# Nanobody mutations against a RelE/ParE family toxin

A tryptophan stands out in this site as the only residue contributed by a strand, beside a helical surface rich in aspartate and glutamate. The target is a bacterial RelE/ParE family toxin from a type II toxin-antitoxin system, and the binder is a 123-residue nanobody. All structures and binding effects described here come from computation, and none has been measured.

Target sequence: MMASNLIWEEEAIDDRADYFEWLYQQNPKAAEDADQYIEDTVDLLIENPFLGKDSEIVSGVRVLIIKGLSLNVYYQEGHGTVKVLRVLHQSRNIAKLI

Starting nanobody: QVQLQESGGGLVQAGGSLRLSCTASGRTRSTKYIGWFRQAPGKDREFVAAIRWRGSSTDNAGSVKGRFTISRDNAKNTVYLQMNSLKPEDTAVYYCAALILGRPYIEELYEYWGQGTQVTVSS

Predicted complex (target, then binder):
């Protein structure tokens, strides 16, 4: 079942900006490419809201892995809406951050 | 929340030049693109040009390619639209807008808009 709406929470947008700024200092072109790749990958959730797996740590949260960037996208789905909560490096302790 | 303020509009003779400014404030670090749109009397608003807020990517509408150049001054949080070789058909209200998500030429995706600045090109 497709979602009718995809929303990025402000914290997720901030996470995305933080990642961009960090990567931009190292390789500006890579930062632009990665930022677009994150957005394109998250957009797949419109077509398939269950593409990510259930979080084993936070009830009601799903995780979409962006393998090439070592990032996890944490999101919820319900009522036709996908809500992107966070975009965090795979090493982060998500229980304290969500 | 991004606030945008245009300036630099006015009256100019055909063949002349004008530089528009768009100053951004608020949560600007989340902005993907700043774009310029224009609306001539009796016409739909149309895309003119856009620049990535961070990075170097730019896009121009075909109708202004080679005549208009978009640029950014990061220290001033300002985007410029340099308009050269102006024609009467460039007469319009020019708006800057901020895109958080999506592709820069799609007007409907821009979430934050300035109030507009009038450009009038006389023959």
């Amino acid at each position: 079942m497709m979602a009718s709406n995809l929303i990025w929470e402000e914290e997720a947008i901030d996470d995305r900006a933080d990642y961009f700024e960090w990567l931009y200092q190292q390789n500006p072109k890579a930062a632009e490419d990665a930022d677009q790749y994150i957005e394109d990958t998250v957009d797949l959730l419109i077509e398939n809201p269950f593409l990510g797996k259930d979080s084993e740590i936070v009830s009601g949260v799903r995780v979409l892995i962006i393998k090439g960037l070592s990032l996890n996208v944490y999101y919820q789905e319900g009522h036709g809406t996908v809500k992107v909560l966070r975009v965090l490096h795979q090493s982060r302790n998500i229980a304290k951050l969500i | 929340q991004v606030q945008l303020q245009e300036s630099g509009g006015g009256l100019v003779q055909a063949g002349g030049s004008l530089r528009l400014s768009c100053t951004a404030s608020g949560r600007t670090r989340s902005t993907k693109y700043i774009g310029w749109f224009r609306q001539a009397p009796g016409k739909d608003r149309e895309f003119v040009a856009a620049i990535r807020w961070r990075g170097s990517s730019t896009d121009n509408a075909g109708s202004v390619k080679g005549r208009f150049t978009i640029s950014r001054d990061n220290a001033k949080n300002t985007v410029y639209l340099q308009m050269n070789s102006l024609k009467p058909e460039d007469t319009a209200v020019y708006y800057c807008a901020a895109l958080i998500l999506g592709r820069p030429y799609i007007e409907e995706l821009y979430e934050y808009w300035g109030q507009g600045t009038q450009v009038t090109v006389s023959s």

Numbering runs sequentially along each chain, without an antibody scheme. Each design is made from, and compared with, the best one so far, called the template. Mutations are always in the binder.

## Design 1: G55R

Gly55, in CDR2, only grazes the target's Tyr24 and Glu32. Owing to G55R, the complex is predicted to weaken sharply. The variant has no reliable pose from which to read contacts. Although arginine complements the nearby acid, the loop may lack room for a side chain or need glycine's backbone freedom.

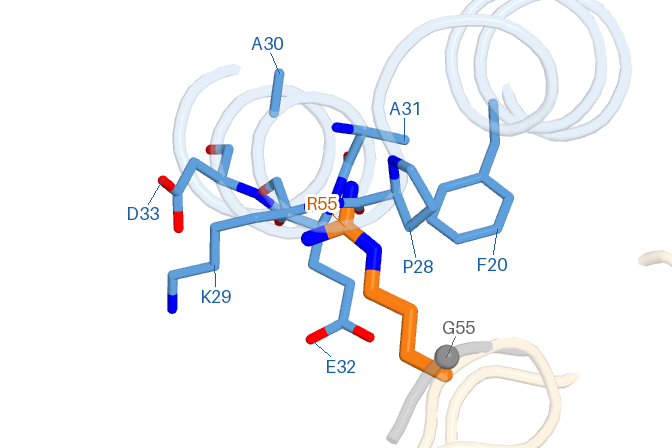
G55R laid onto the template's pose near target Phe20, Pro28 and Glu32, with the old side chain gray, the new one orange and target residues blue. In every panel, a dashed line is a polar contact in that particular model; only those that persist from model to model count as bonds in the text.

## Design 2: L101M and R103Y

In CDR3, Leu101 rests against the target's Trp8 and Glu39, and Arg103 forms a salt bridge with its Asp40. Predicted engagement of the target by this variant persists essentially unchanged, and the template stays.

Met101 keeps leucine's packing partners, while Tyr103 merely brushes Asp40. The binder's Arg54 gains a salt bridge to target Asp35 but also approaches the like-charged Arg16. The Asp40 bridge seems dispensable here, though these other changes may mask its loss.

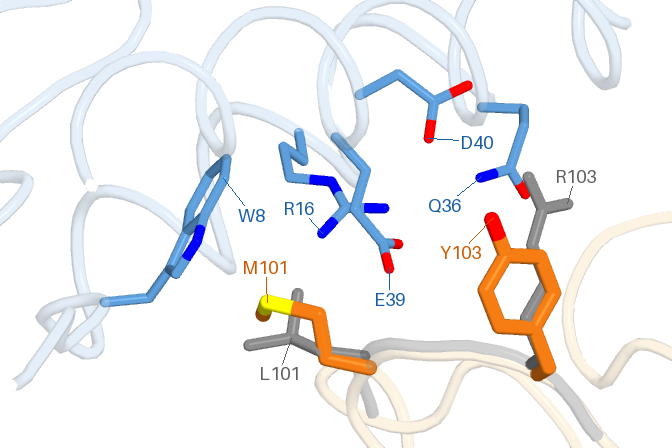
L101M and R103Y with target Trp8, Glu39 and Asp40.

## Design 3: G55P and L101F

Gly55 lies at the fringe of the target's Tyr24 and Glu32, and Leu101 packs against its Trp8 and Glu39. In simulations of the complex, this variant is predicted to bind far less favorably than the template, with no dependable placement. Proline's rigid backbone could distort CDR2, but the two mutations cannot be judged separately.

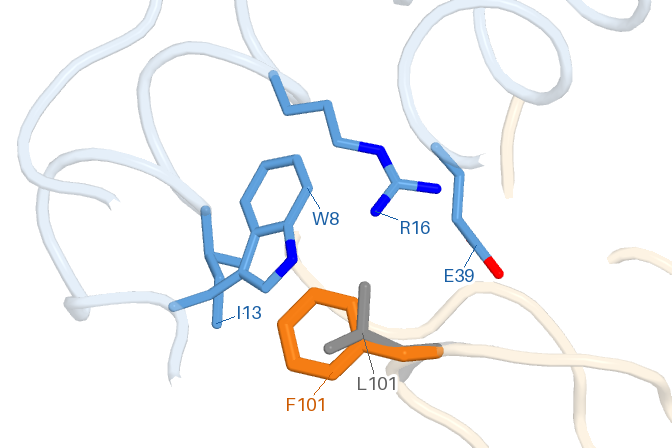
L101F laid onto the template's pose beside target Trp8, Arg16 and Glu39.

## Design 4: G55K and R103T

Gly55 makes glancing contact with the target's Tyr24 and Glu32, while Arg103 pairs with its Asp40. The predicted outcome is a large loss of binding, and the pose is uncertain. Since design 2 gives up the Asp40 bridge without apparent cost, suspicion falls mainly on replacing the glycine, though threonine may contribute.

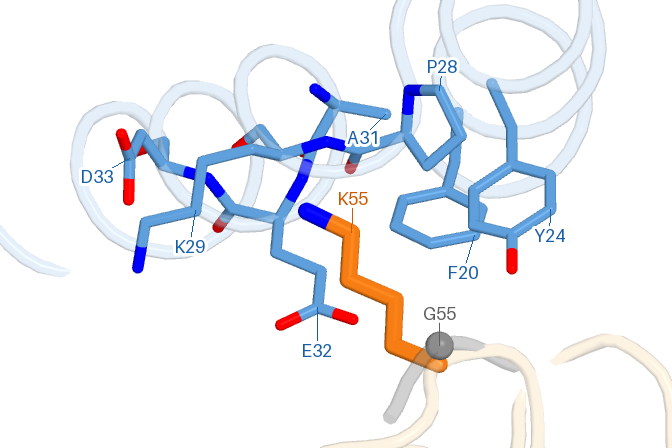
G55K laid onto the template's pose near target Tyr24, Pro28 and Glu32.

## Design 5: G55R and L101F

This pairing replaces Gly55, near the target's Tyr24 and Glu32, and Leu101, which leans on its Trp8 and Glu39. Of the template and the variant, the better predicted binder is the template, by a wide margin. No trustworthy pose emerges. G55R alone produces a similar loss, so this design says little about phenylalanine.

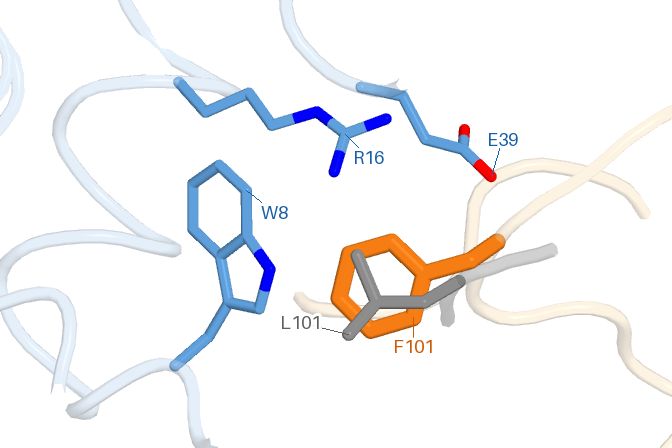
L101F with target Trp8, Arg16 and Glu39.

## Design 6: R27S

Arg27, in CDR1, forms a salt bridge with the target's Asp14. If you make R27S in this binder, predicted binding goes down, and the model cannot place the nanobody with confidence. Serine is short and neutral, so the likely cost is the lost charge pairing.

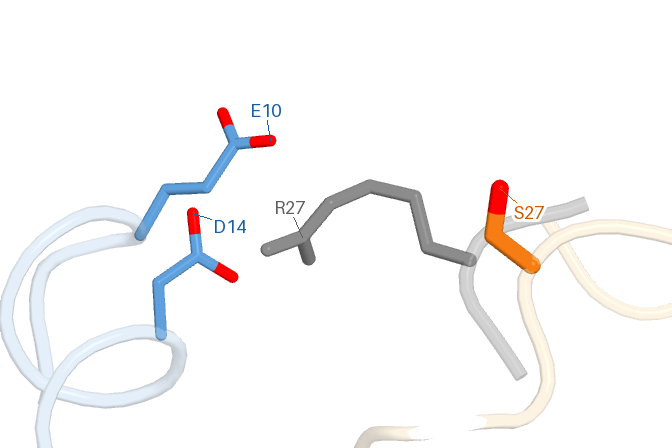
R27S with target Glu10 and Asp14.

## Design 7: L101H and R103N

Leu101 lies against the target's Trp8 and Glu39, and Arg103 bridges to its Asp40. Owing to these mutations, the modelled complex weakens greatly and has no settled pose. Polar histidine may be a poorer partner for the tryptophan than leucine or methionine, but asparagine's share of the loss is unknown.

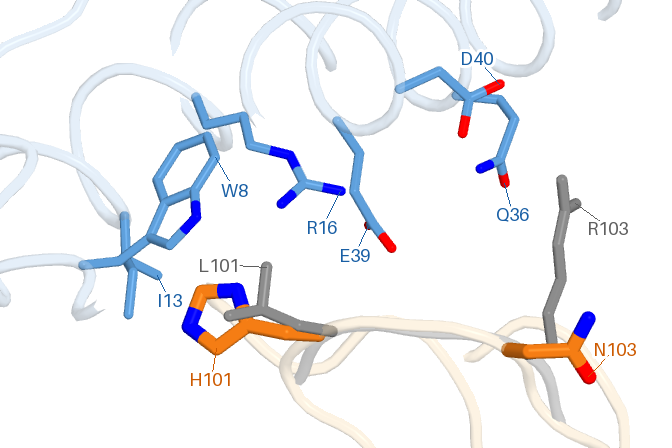
L101H and R103N laid onto the template's pose near target Trp8, Glu39 and Asp40.

## Design 8: R29N, R52Y and G102T

Arg29 in CDR1 pairs with the target's Asp18 and Glu21. Arg52 in CDR2 packs against its Glu32 and bridges to Asp35, and the backbone of Gly102 in CDR3 hydrogen bonds to its Glu39. Predicted engagement by this variant wanes drastically, leaving no credible pose. Removing positive charge from an interface with so many acids is a plausible cause, as is crowding at position 102, but none of the mutations is isolated.

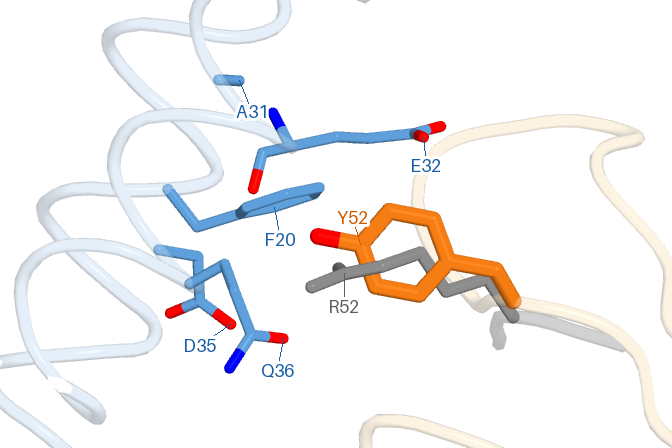
R52Y laid onto the template's pose near target Glu32, Asp35 and Gln36.

## Design 9: R29Q and S56T

Arg29 makes salt bridges with the target's Asp18 and Glu21, and Ser56 in CDR2 hydrogen bonds through its backbone to the target's Glu32. In simulations, this variant is predicted to bind less favorably than the template, and its position is unresolved. Threonine could in principle keep a backbone bond, whereas glutamine cannot form a salt bridge, making R29Q the likelier cause.

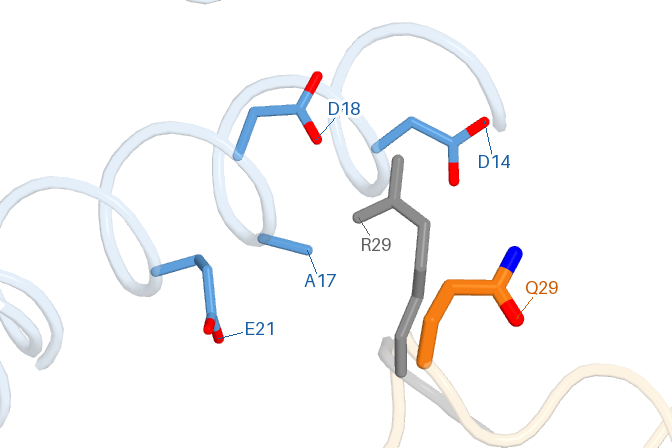
R29Q with target Asp14, Asp18 and Glu21.

## Design 10: S30P, S56N and R103F

Ser30 in CDR1 just reaches the target's Ile13, the Ser56 backbone bonds to its Glu32, and Arg103 pairs with its Asp40. The outcome is a steep predicted loss of binding. Proline might bend CDR1 and displace the neighboring arginines, but with three mutations and no reliable pose, that is conjecture.

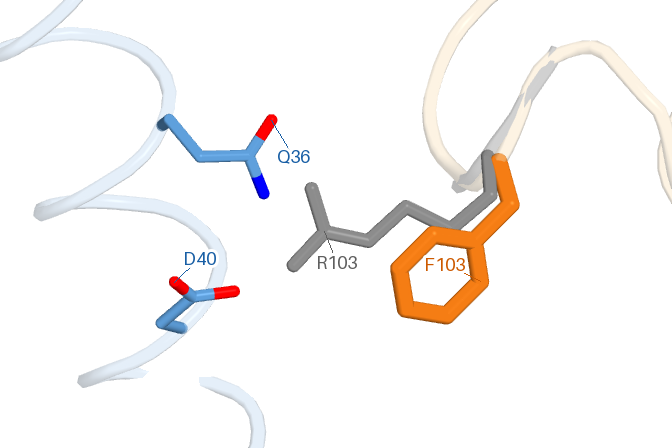
R103F laid onto the template's pose beside target Gln36 and Asp40.

## Design 11: R27E

This mutation reverses the charge of Arg27, the salt-bridge partner of the target's Asp14. Of the two, the template is predicted to be much the better binder, and the variant lacks a convincing pose. The loss exceeds that of R27S, consistent with glutamate both removing an attraction and adding repulsion from the target's Glu10 and Asp14.

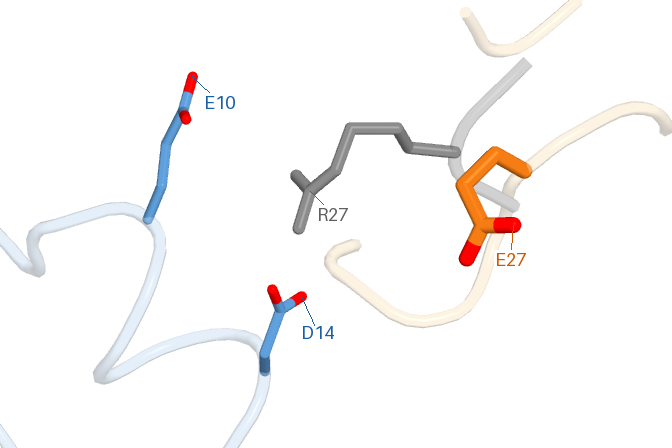
R27E with target Glu10 and Asp14.

## Design 12: S30A, Y105G and I106R

Ser30 skims the target's Ile13, while Tyr105 and Ile106 in CDR3 have no lasting contact with the toxin. If you make these mutations together, predicted binding goes up, and this design becomes the template.

Ala30 still only skims Ile13, and neither Gly105 nor Arg106 engages the target steadily. The binder's Arg27, however, gains a salt bridge to target Glu10. The mutated residues' own contacts do not explain the gain, which may reflect altered loop shape or added positive charge. No single mutation can be credited.

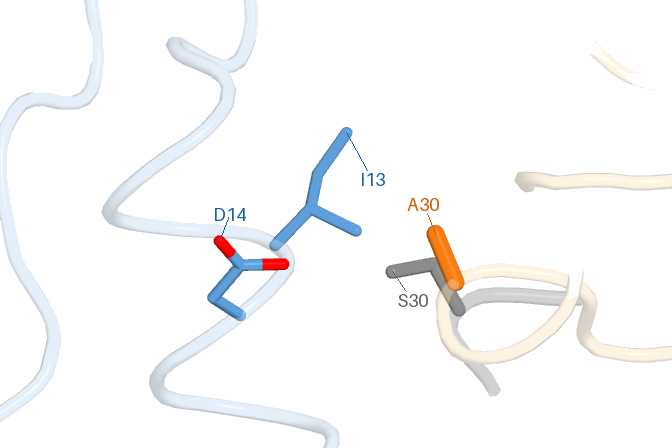
S30A with target Ile13 and Asp14.

## Design 13: S56I

Ser56 holds the target's Glu32 through a backbone hydrogen bond. Owing to S56I, the complex is predicted to strengthen, and the mutation is carried forward.

Ile56 keeps that bond, which needs no serine hydroxyl. Its larger, nonpolar side chain lies near the target's Tyr24 and Pro28 and may cover them better, although no new steady contact appears in this model. The earlier losses with threonine and asparagine here involve other mutations, so they do not show that serine is required.

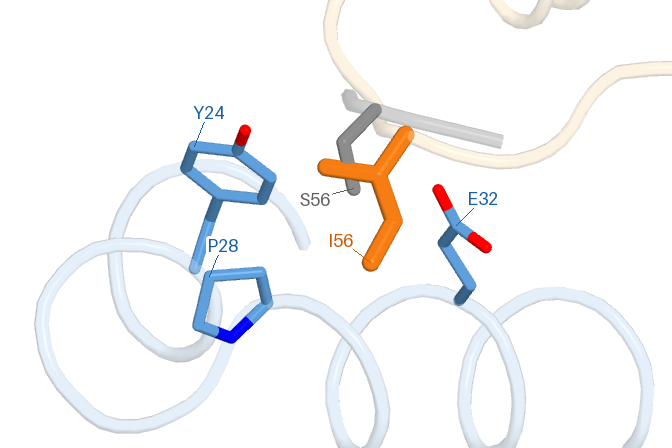
S56I with target Tyr24, Pro28 and Glu32.

## Design 14: L101F and L109S

Leu101 packs against the target's Trp8 and Glu39, and Leu109, also in CDR3, makes no persistent target contact. Engagement by this variant intensifies in the prediction, and both mutations enter the template.

Phe101 keeps leucine's partners and adds the target's Arg16, while Ser109 stays out of contact. The backbone of binder Ile100 now hydrogen bonds to Arg16, and Ile56 packs against target Tyr24. Meanwhile, binder Arg54 loses its packing and salt bridge with target Glu21.

An aromatic ring plausibly suits a surface made of tryptophan and arginine, although L109S may share the credit. The losses in designs 3 and 5 probably stem from replacing Gly55.

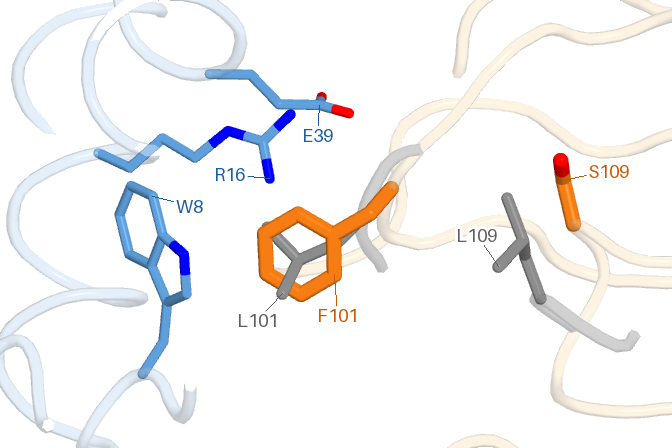
L101F and L109S, shown with target Trp8, Arg16 and Glu39.

## Design 15: K32S

The binder's Lys32, in CDR1, hydrogen bonds to the target's Gln36 and bridges to its Glu39, while sitting close to its like-charged Arg16. In simulations, the K32S variant is predicted to bind far less favorably than the template and finds no well-defined pose. Any relief from repulsion is apparently outweighed by losing lysine's reach and charge.

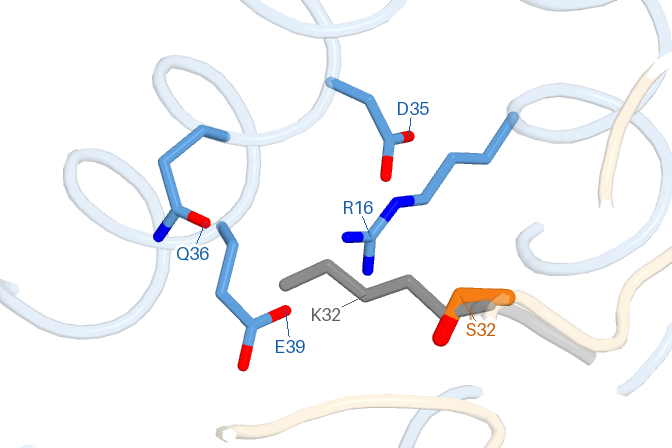
K32S with target Arg16, Gln36 and Glu39.

## Design 16: G102Y

Gly102 hydrogen bonds through its backbone to the target's Glu39. The predicted outcome of G102Y is a severe loss of binding.

The pose shifts, and Tyr102 holds no steady contact. Binder Phe101 stops packing against Glu39, and Ile100 loses its backbone bond to target Arg16. Binder Lys32 moves away from Arg16 and Arg54 gains packing on target Phe20, evidently without compensating. Glycine probably lets this loop approach more closely than a bulky ring allows.

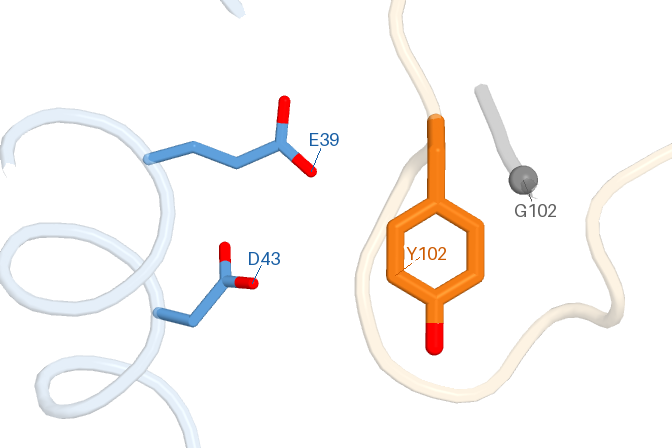
G102Y near target Glu39 and Asp43, with the previous binder laid onto the new pose.

## Design 17: R27N and R29Y

Arg27 now packs against the target's Glu10 and bridges to both Glu10 and Asp14. Arg29 pairs with the target's Asp14, Asp18 and Glu21 and rests on its Ala17. Of the two, the better predicted binder is by far the template, and the variant cannot be placed reliably. Neutral side chains presumably leave this acidic stretch without partners, in line with the other losses at both positions.

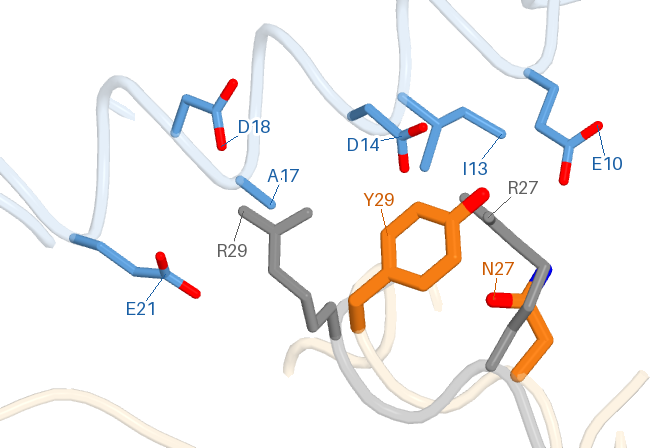
R27N and R29Y laid onto the template's pose near target Glu10, Asp14, Asp18 and Glu21.

## The resulting nanobody

The best overall is design 14, which carries S30A, S56I, L101F, Y105G, I106R and L109S. It is predicted to bind far better than the starting nanobody, with a confidently modelled interface.

Final sequence: QVQLQESGGGLVQAGGSLRLSCTASGRTRATKYIGWFRQAPGKDREFVAAIRWRGISTDNAGSVKGRFTISRDNAKNTVYLQMNSLKPEDTAVYYCAALIFGRPGREESYEYWGQGTQVTVSS

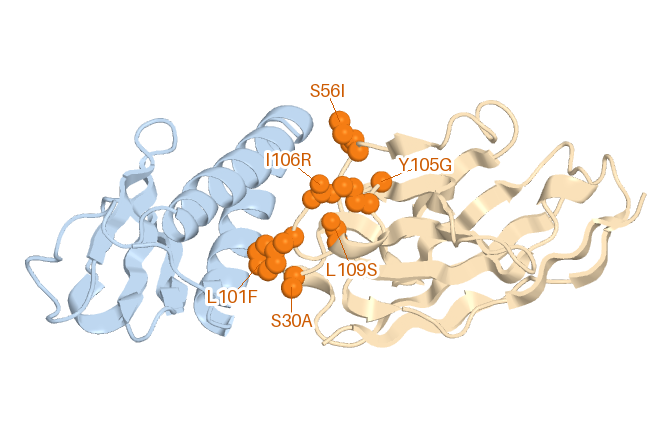
The whole final complex, with the target pale blue, the binder pale orange and the side chains that differ from the start as orange spheres.

## What this target wants from a binder

The predictions favor long, positive side chains facing the target's acids. Binder Arg27 and Arg29 cover Glu10, Asp14, Asp18 and Glu21, and Lys32 reaches Gln36 and Glu39. Binder Arg52 pairs with Asp35, though it is never mutated alone. Not every salt bridge seems necessary: the Asp40 bridge of Arg103 and the Glu21 bridge of Arg54 each disappear in a design with no net predicted loss.

Nonpolar side chains are favored at two places: isoleucine at binder position 56, which ends up against the target's Tyr24 and Pro28, and phenylalanine at 101, against its Trp8, Arg16 and Glu39. Backbone hydrogen bonds complete the interface, from binder Ile56 and Ser57 to Glu32, Ile100 to Arg16, and Gly102 to Glu39.

The predictions argue against neutralizing binder positions 27, 29 or 32, and especially against an acid at 27. They also favor keeping Gly55 and Gly102, since every design that replaces either is predicted to bind far worse, even though Gly55 itself hardly contacts the toxin.